The target is a D-inositol-3-phosphate glycosyltransferase from a Chitinophagaceae bacterium, possibly just one domain of it. The site combines helices and loops, with hydrophobic side chains lying among charged ones. The binder is a nanobody, numbered sequentially along its chain, as is the target. Every structure here, and every gain, loss or lack of change, is a computational estimate rather than a measurement.

Target sequence: MPKQKIILSLMGKDAYADYVGYKKRKMSSRYLTILTLLIQPFVAYIISKSKNIEKYVWLKKKSVIIPNGIDINRFKPTIVKKNNENKTILFLGDKFNIRKNFKLVEESISLLKEQKINLITPYPSKHETIVSYMNSCDILVFPSFMEGSPNVIKEAMACNCPIVATNVGDIEWLFGGEPGCYLADFTSKDFAKKIEYALRFAEIHKKTNGRNRLIELGLDSDTVAKKIINIYKKLLNNNENLD

Starting nanobody: QVQLQESGGGLVQAGGSLRLSCAASGGRLSIYTMAWFRQAPGKAREFAAGISPSGGSTDYEDSVKGRFTISRDNAKNTMYLQMNSLKPEDTAVYYCAATLLLLGSGGANEVLYDYWGKGTQVTVSS

Computed backbone of the complex, before any changes:
Amino acid sequence: MPKQKIILSLMGKDAYADYVGYKKRKMSSRYLTILTLLIQPFVAYIISKSKNIEKYVWLKKKSVIIPNGIDINRFKPTIVKKNNENKTILFLGDKFNIRKNFKLVEESISLLKEQKINLITPYPSKHETIVSYMNSCDILVFPSFMEGSPNVIKEAMACNCPIVATNVGDIEWLFGGEPGCYLADFTSKDFAKKIEYALRFAEIHKKTNGRNRLIELGLDSDTVAKKIINIYKKLLNNNENLD
Amino acid sequence: QVQLQESGGGLVQAGGSLRLSCAASGGRLSIYTMAWFRQAPGKAREFAAGISPSGGSTDYEDSVKGRFTISRDNAKNTMYLQMNSLKPEDTAVYYCAATLLLLGSGGANEVLYDYWGKGTQVTVSS
């Protein structure tokens, strides 16, 4: 009965590592789209990383959403001395990817009255470099048009980095009203206003409490992995009908 | 770790109404997906209703849809189940349950829930 012993994880690094051992999935994601569609009738559950990804699950009663966990030992607040007085705004992602909506950042910065803005746009970047940017910048901006459960947001929260983001995917739930984390609409006027709020917050408070929020939600990678393991154990150890 | 306690159960005549409460201590309900499960005598425990952390999304088992309403008041750290037009078939122990998972339409499986109350008896007489 293969359907009761197979759990399919859609686009989930941490879930895949617990099921088959930790490995990068660079090559497997090219082939998994077609295989994922064909194998769905034969699996017990389908784990999606976000509600947007769950749309591709045609057997909805088998669907559960488990966001990617974040390595909070790697992404953590560190002490960083500032070398200048400029306000530093961090944008992560490919500036030429329309979905990342870098144009909104450019338009919004042109509306700011603050004269000493240093916009940094490192791409591509290694995780260790990203942690350094998140700890040294004043704010992170995330103007994407569409996301599931964006890792950049969770990583920045784990570093207590102030954030301005468009309200896409699960970002509103991730923030939960955390001071220093701001939701903006897609207009440059509102996004710029939220940047001003975030820069003022960073000047006064430096850091958010986003790390504690992330941990409270159970989105550290160890907690996510334990949850997935517990789901597997319960499915293997009982005689409940999953169909 | 959050602890859950149900209340509001009891005996009611068919066609009547009850409101169940699930109070939480040791944690904030606002981060959890919550659900009510019920177990009739001699039967497996089954999903009745579920609600997202914000309260913005709800789901119901077909047999209770239109009669039961799940809600939450995160400020009071409490979840509710309003049960109207009760039938003898609704007789069961009702359990509240919680998970940190964000559940889509597939949130009906009890294996997904980590924290459980001890249950409250609902008896519907004919």

At the outset, the nanobody's CDR3 makes most of the contacts, reaching the target's Val64 loop, Trp173, and the helix bearing Lys227, Ile231 and Lys234. CDR1 rests against the target's Glu216 and Leu217. Each mutant is made from, and compared with, the best design so far, which we call the template.

## Mutant 1: position 107

Alanine goes in place of Gly107, a CDR3 residue with no steady target contact. The predicted effect is positive, and this becomes the template. Alanine makes no steady contact either, but the binder's Thr99 gains a hydrogen bond to target Lys227, while its Leu102 loses a backbone bond to target Ile65. Alanine may act indirectly, by restricting the loop's flexibility.

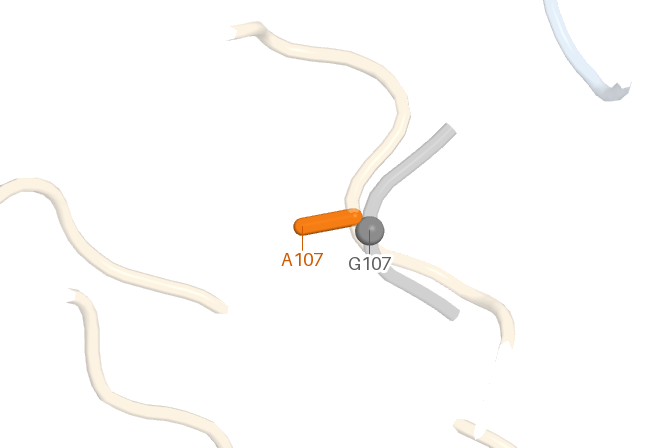
Alanine in place of Gly107, with old side chains gray, new ones orange and target residues blue, though none is close enough to draw here. These views use one predicted model apiece and draw its polar contacts as dashes; the text counts only contacts that most of the models share.

## Mutant 2: positions 103 and 113

Glutamate replaces Leu103, which packs against target Pro67 and Trp173, and aspartate replaces Tyr113, whose backbone bonds to target Lys234. The result is a large predicted loss, with no reliable binding arrangement. A charge on that hydrophobic patch could be costly, but either mutation may be responsible.

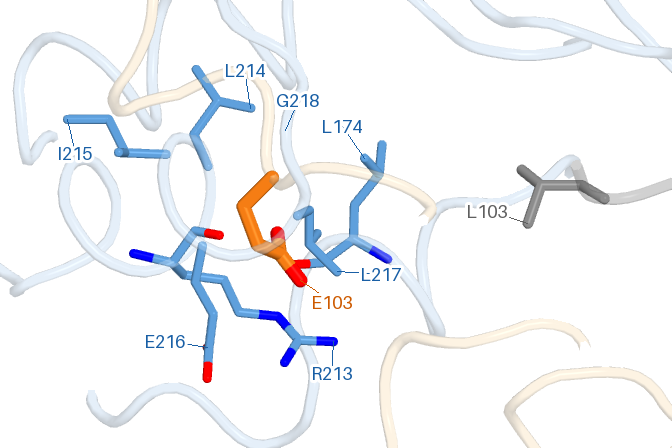
Glutamate in place of Leu103, laid onto the earlier design's pose, with target Leu174 and Arg213 through Gly218.

## Mutant 3: position 109

Aspartate takes the place of Asn109, which packs and hydrogen-bonds with target Tyr45. This is predicted to be neutral, so the template stands. Aspartate keeps both interactions, as suits its similar shape, and the binder's Leu101 picks up target Gly218.

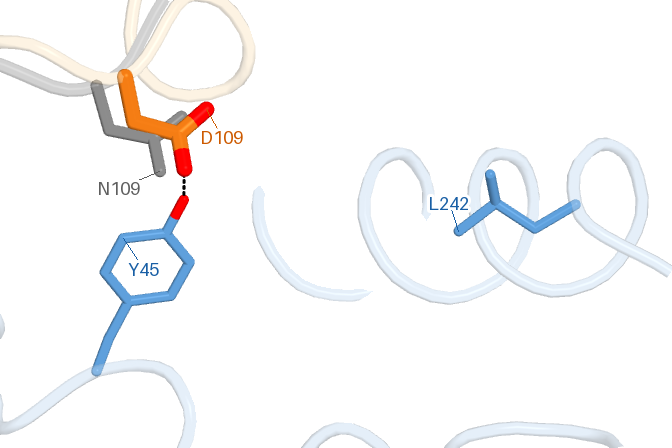
Aspartate in place of Asn109, with target Tyr45 and Leu242.

## Mutant 4: positions 109 and 113

Leucine replaces Asn109, the partner of target Tyr45, and phenylalanine replaces Tyr113, backbone-bonded to target Lys234. The predicted effect is strongly negative, and the binder's placement becomes uncertain. Both mutations remove polar groups, but we cannot tell which matters.

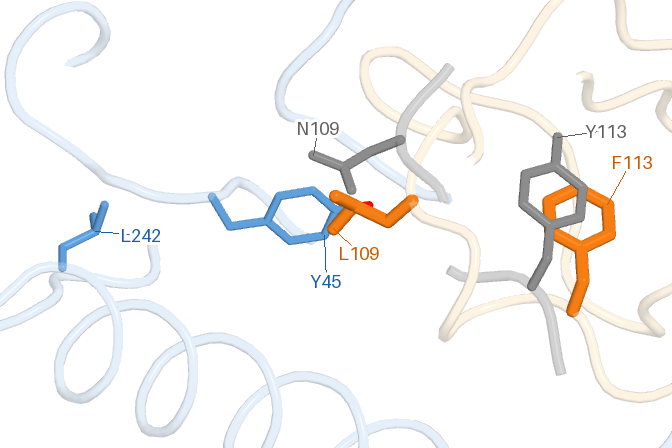
Leucine in place of Asn109 and phenylalanine in place of Tyr113, with target Tyr45 and Leu242.

## Mutant 5: position 28

In CDR1, lysine replaces Arg28, which forms a salt bridge with target Glu216 but lies near the like charge of target Arg213. This is predicted to be deleterious, and no dependable pose emerges. Lysine keeps the charge, so the contacts offer no clear explanation.

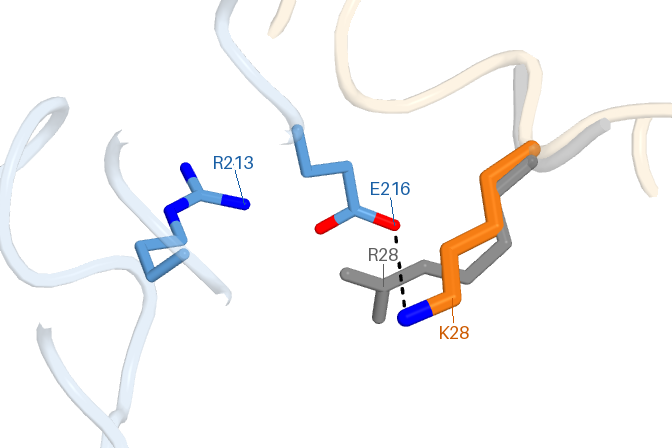
Lysine in place of Arg28, with target Arg213 and Glu216.

## Mutant 6: position 111

Leucine stands in for Val111, which touches target Tyr45 and Lys234 and bonds to the latter through its backbone. A predicted loss follows. Leucine holds Lys234 but not Tyr45, and the binder's Ile31 leaves target Leu217. The longer side chain may shift how the nanobody sits.

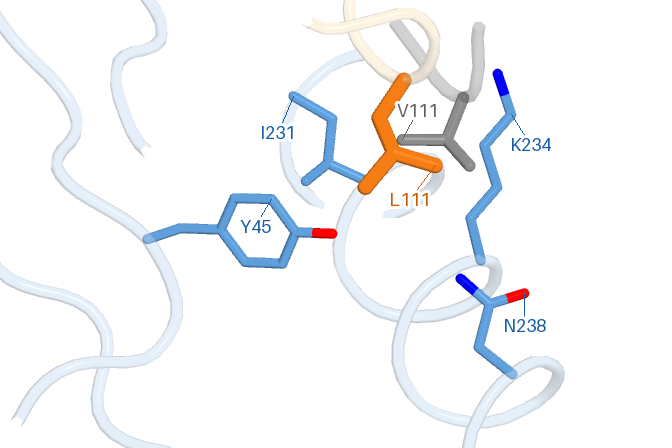
Leucine in place of Val111, with target Tyr45, Ile231, Lys234 and Asn238.

## Mutant 7: positions 28 and 99

Lysine again replaces Arg28, the partner of target Glu216, now with serine in place of Thr99, which hydrogen-bonds to target Lys227. Together they give a predicted gain and a new template.

Lys28 packs and forms a salt bridge with Glu216, without the close approach to Arg213, and Ser99 keeps the bond to Lys227. The binder's Leu100 adds a backbone bond to that lysine and its Leu101 reaches target Gly218 and Thr223, although Val111 loses its backbone bond. Since Lys28 alone was unfavorable, the benefit probably depends on serine, perhaps because its smaller size lets CDR3 settle. Serine is not tested alone.

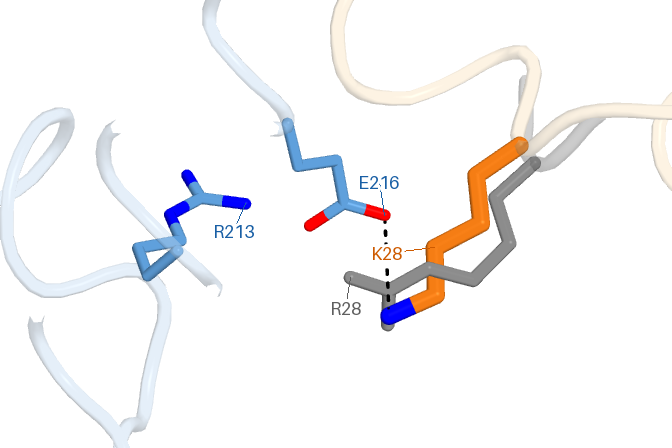
Lysine in place of Arg28, with target Arg213 and Glu216.

## Mutant 8: positions 53 and 109

Serine replaces Pro53 in CDR2, which only grazes target Trp173, and aspartate replaces Asn109, packed against target Tyr45. The pair is predicted to be beneficial, and both are carried forward. Each new residue merely brushes its predecessor's partner, so contacts do not explain the gain. Aspartate was neutral earlier, which hints at serine, but the template has changed since.

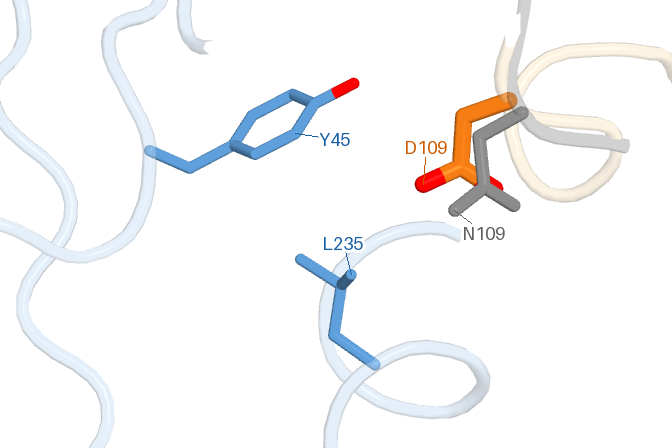
Aspartate in place of Asn109, with target Tyr45 and Leu235.

## Mutant 9: position 111

Proline goes in place of Val111, which leans on target Lys234. The predicted loss is large, leaving no well-defined pose. Proline constrains the backbone and lacks an amide hydrogen, either of which might disrupt this stretch of CDR3.

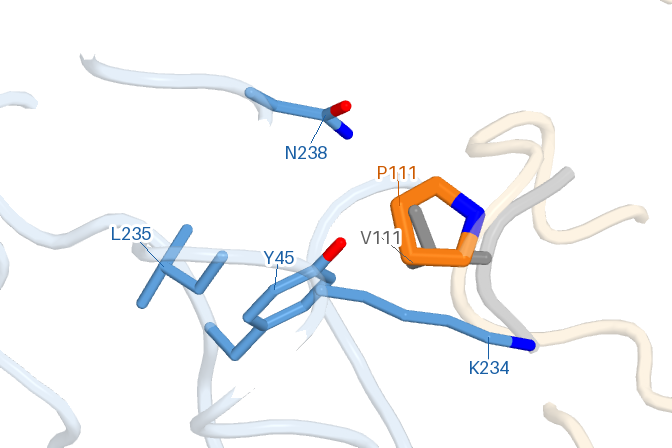
Proline in place of Val111, with target Tyr45, Lys234, Leu235 and Asn238.

## Mutant 10: position 103

Asparagine replaces Leu103, which now packs against target Ile65, Pro67 and Trp173 and pairs its backbone with Ile65. The predicted effect is negative. Asparagine retains all but the Pro67 contact, and its polar amide probably suits this greasy patch less well.

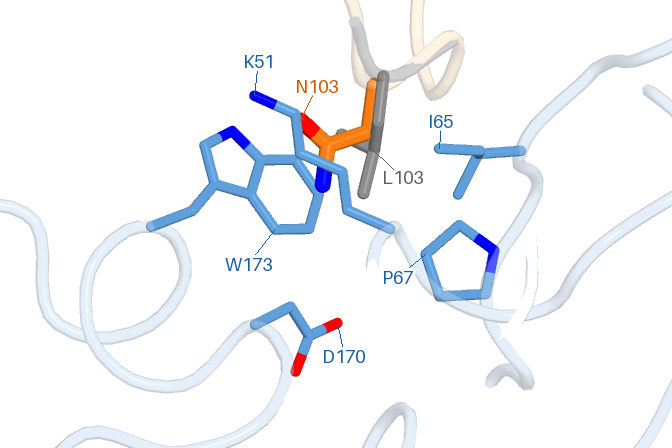
Asparagine in place of Leu103, with target Ile65, Pro67 and Trp173 among those drawn.

## Mutant 11: position 101

Threonine takes over from Leu101, which nestles among target Gly218, Leu219, Thr223, Val224 and Lys227. This is predicted to be highly deleterious, and the complex cannot be modelled with confidence. A short, branched, polar side chain is probably a poor substitute in this largely nonpolar niche.

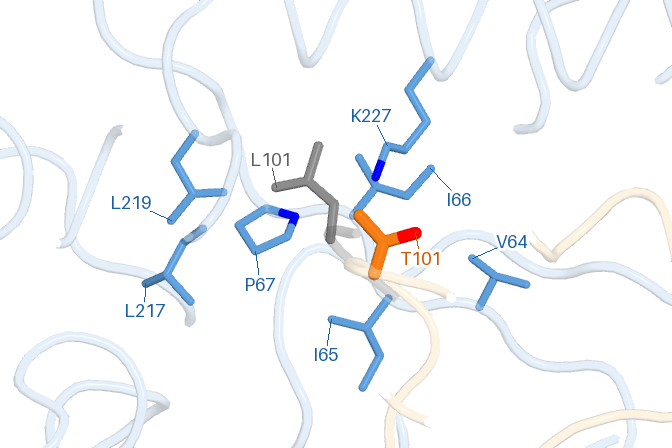
Threonine in place of Leu101, with target Val64 through Pro67, Leu217, Leu219 and Lys227.

## Mutant 12: position 101

Alanine replaces the same Leu101, with its packing from target Gly218 to Lys227. Here we see a predicted loss, milder than with threonine. Alanine makes a backbone bond to target Leu217 and the binder's Leu100 reaches Gly218, but the original packing disappears, as does that of the binder's Asp114 against Lys227. Both substitutions suggest that leucine's hydrophobic bulk matters.

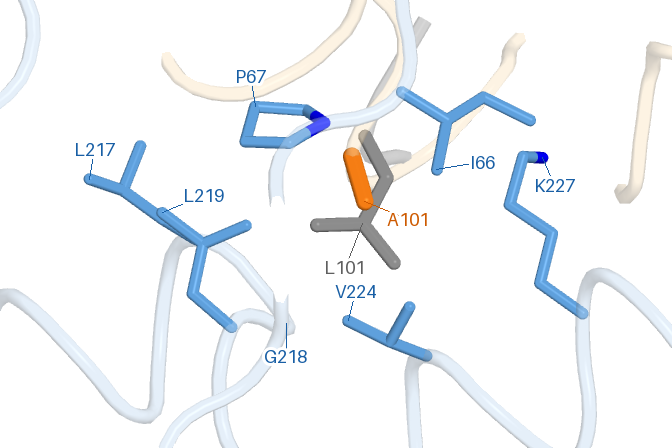
Alanine in place of Leu101, with target Leu217, Gly218, Leu219, Val224 and Lys227 among those drawn.

## Mutant 13: positions 99 and 102

Tryptophan replaces Ser99, hydrogen-bonded to target Lys227, and tyrosine replaces Leu102, which rests on target Val64. The predicted effect is sharply negative, with no trustworthy pose. Either ring could crowd the interface, and tryptophan also removes serine's hydroxyl.

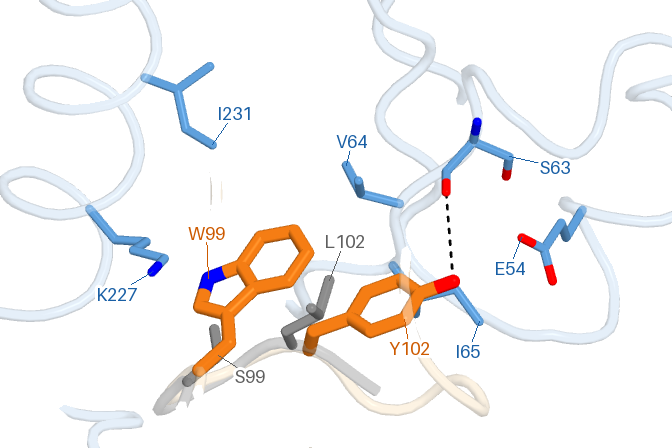
Tyrosine in place of Leu102 and tryptophan in place of Ser99, with target Val64, Ile65, Lys227 and Ile231 among those drawn.

## Mutant 14: positions 100 and 103

Glutamine replaces Leu100, which touches target Leu217 and backbone-bonds to Lys227. Phenylalanine replaces Leu103 on the target's Ile65, Pro67 and Trp173. The combination is predicted to be deleterious. Both backbone bonds survive, but glutamine gives up Leu217, phenylalanine trades Pro67 for target Asp170, and the binder's Asp114 stops packing against Lys227. Poorer hydrophobic fit at either position could account for it.

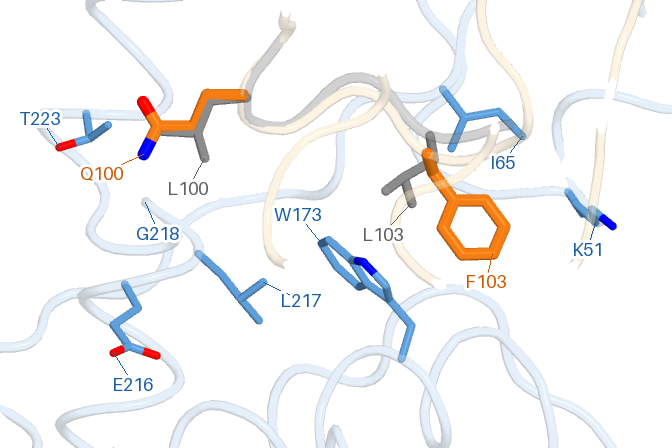
Phenylalanine in place of Leu103 and glutamine in place of Leu100, with target Ile65, Trp173 and Leu217 among those drawn.

## Mutant 15: position 31

Phenylalanine goes in place of CDR1's Ile31, which lies against target Glu216 and Leu217. A large predicted loss results, and the docking is no longer well defined. The ring may simply be too bulky here.

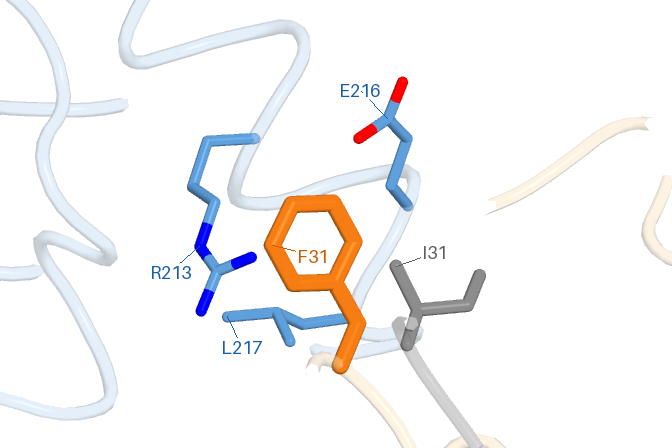
Phenylalanine in place of Ile31, with target Arg213, Glu216 and Leu217.

## Mutant 16: position 109

Methionine replaces Asp109, which has only a glancing contact with target Tyr45. The predicted effect is negative, even though methionine does pack against the tyrosine. Taken with the earlier variants, this suggests that a small polar residue suits the position better.

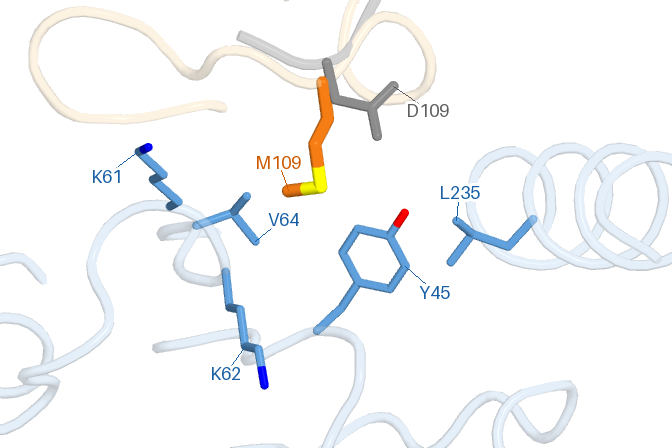
Methionine in place of Asp109, with target Tyr45, Lys61, Lys62, Val64 and Leu235.

## Mutant 17: position 112

Tyrosine takes the place of Leu112, which packs against target Val64 and Ile231 and backbone-bonds to Lys227. This brings a predicted gain and becomes the template. The partners are unchanged, so the ring may just cover the same hydrophobic surface more fully.

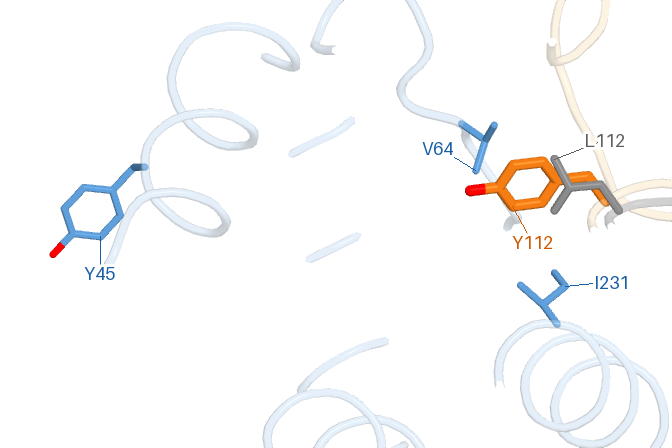
Tyrosine in place of Leu112, with target Tyr45, Val64 and Ile231.

## The resulting design

Mutant 17 is the best overall, with a confidently modelled interface and a large predicted gain over the start. It carries Lys28, Ser53, Ser99, Ala107, Asp109 and Tyr112.

Final nanobody: QVQLQESGGGLVQAGGSLRLSCAASGGKLSIYTMAWFRQAPGKAREFAAGISSSGGSTDYEDSVKGRFTISRDNAKNTMYLQMNSLKPEDTAVYYCAASLLLLGSGAADEVYYDYWGKGTQVTVSS

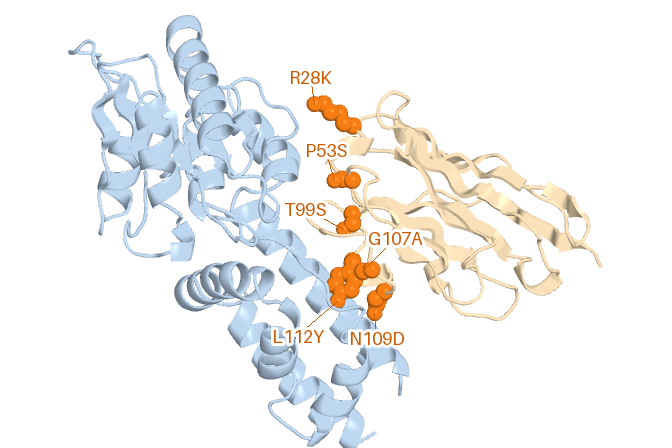
The final complex, target pale blue and binder pale orange, with side chains that differ from the start as orange spheres.

## What this target wants

The predictions favor a hydrophobic CDR3 framed by polar bonds. Leucine suits binder position 101, beside target Leu219 and Val224, and position 103, on Pro67 and Trp173. Leu100 and Leu102 cover the target's Leu217 and Val64, though neither is tested alone. Tyrosine is preferred at 112, against Val64 and Ile231.

Target Lys227 is the polar hub, engaging the binder's Ser99, Asp114 and the backbone at 100 and 112. Target Lys234 bonds to the backbone at 111 and 113. In CDR1, the models favor isoleucine at 31 and a positive charge at 28 facing target Glu216, with lysine favored only in the company of Ser99.

The predictions argue against shrinking Leu101, making Leu103 polar, putting phenylalanine at 31, exchanging Val111 for leucine or proline, and placing a long hydrophobic side chain at 109.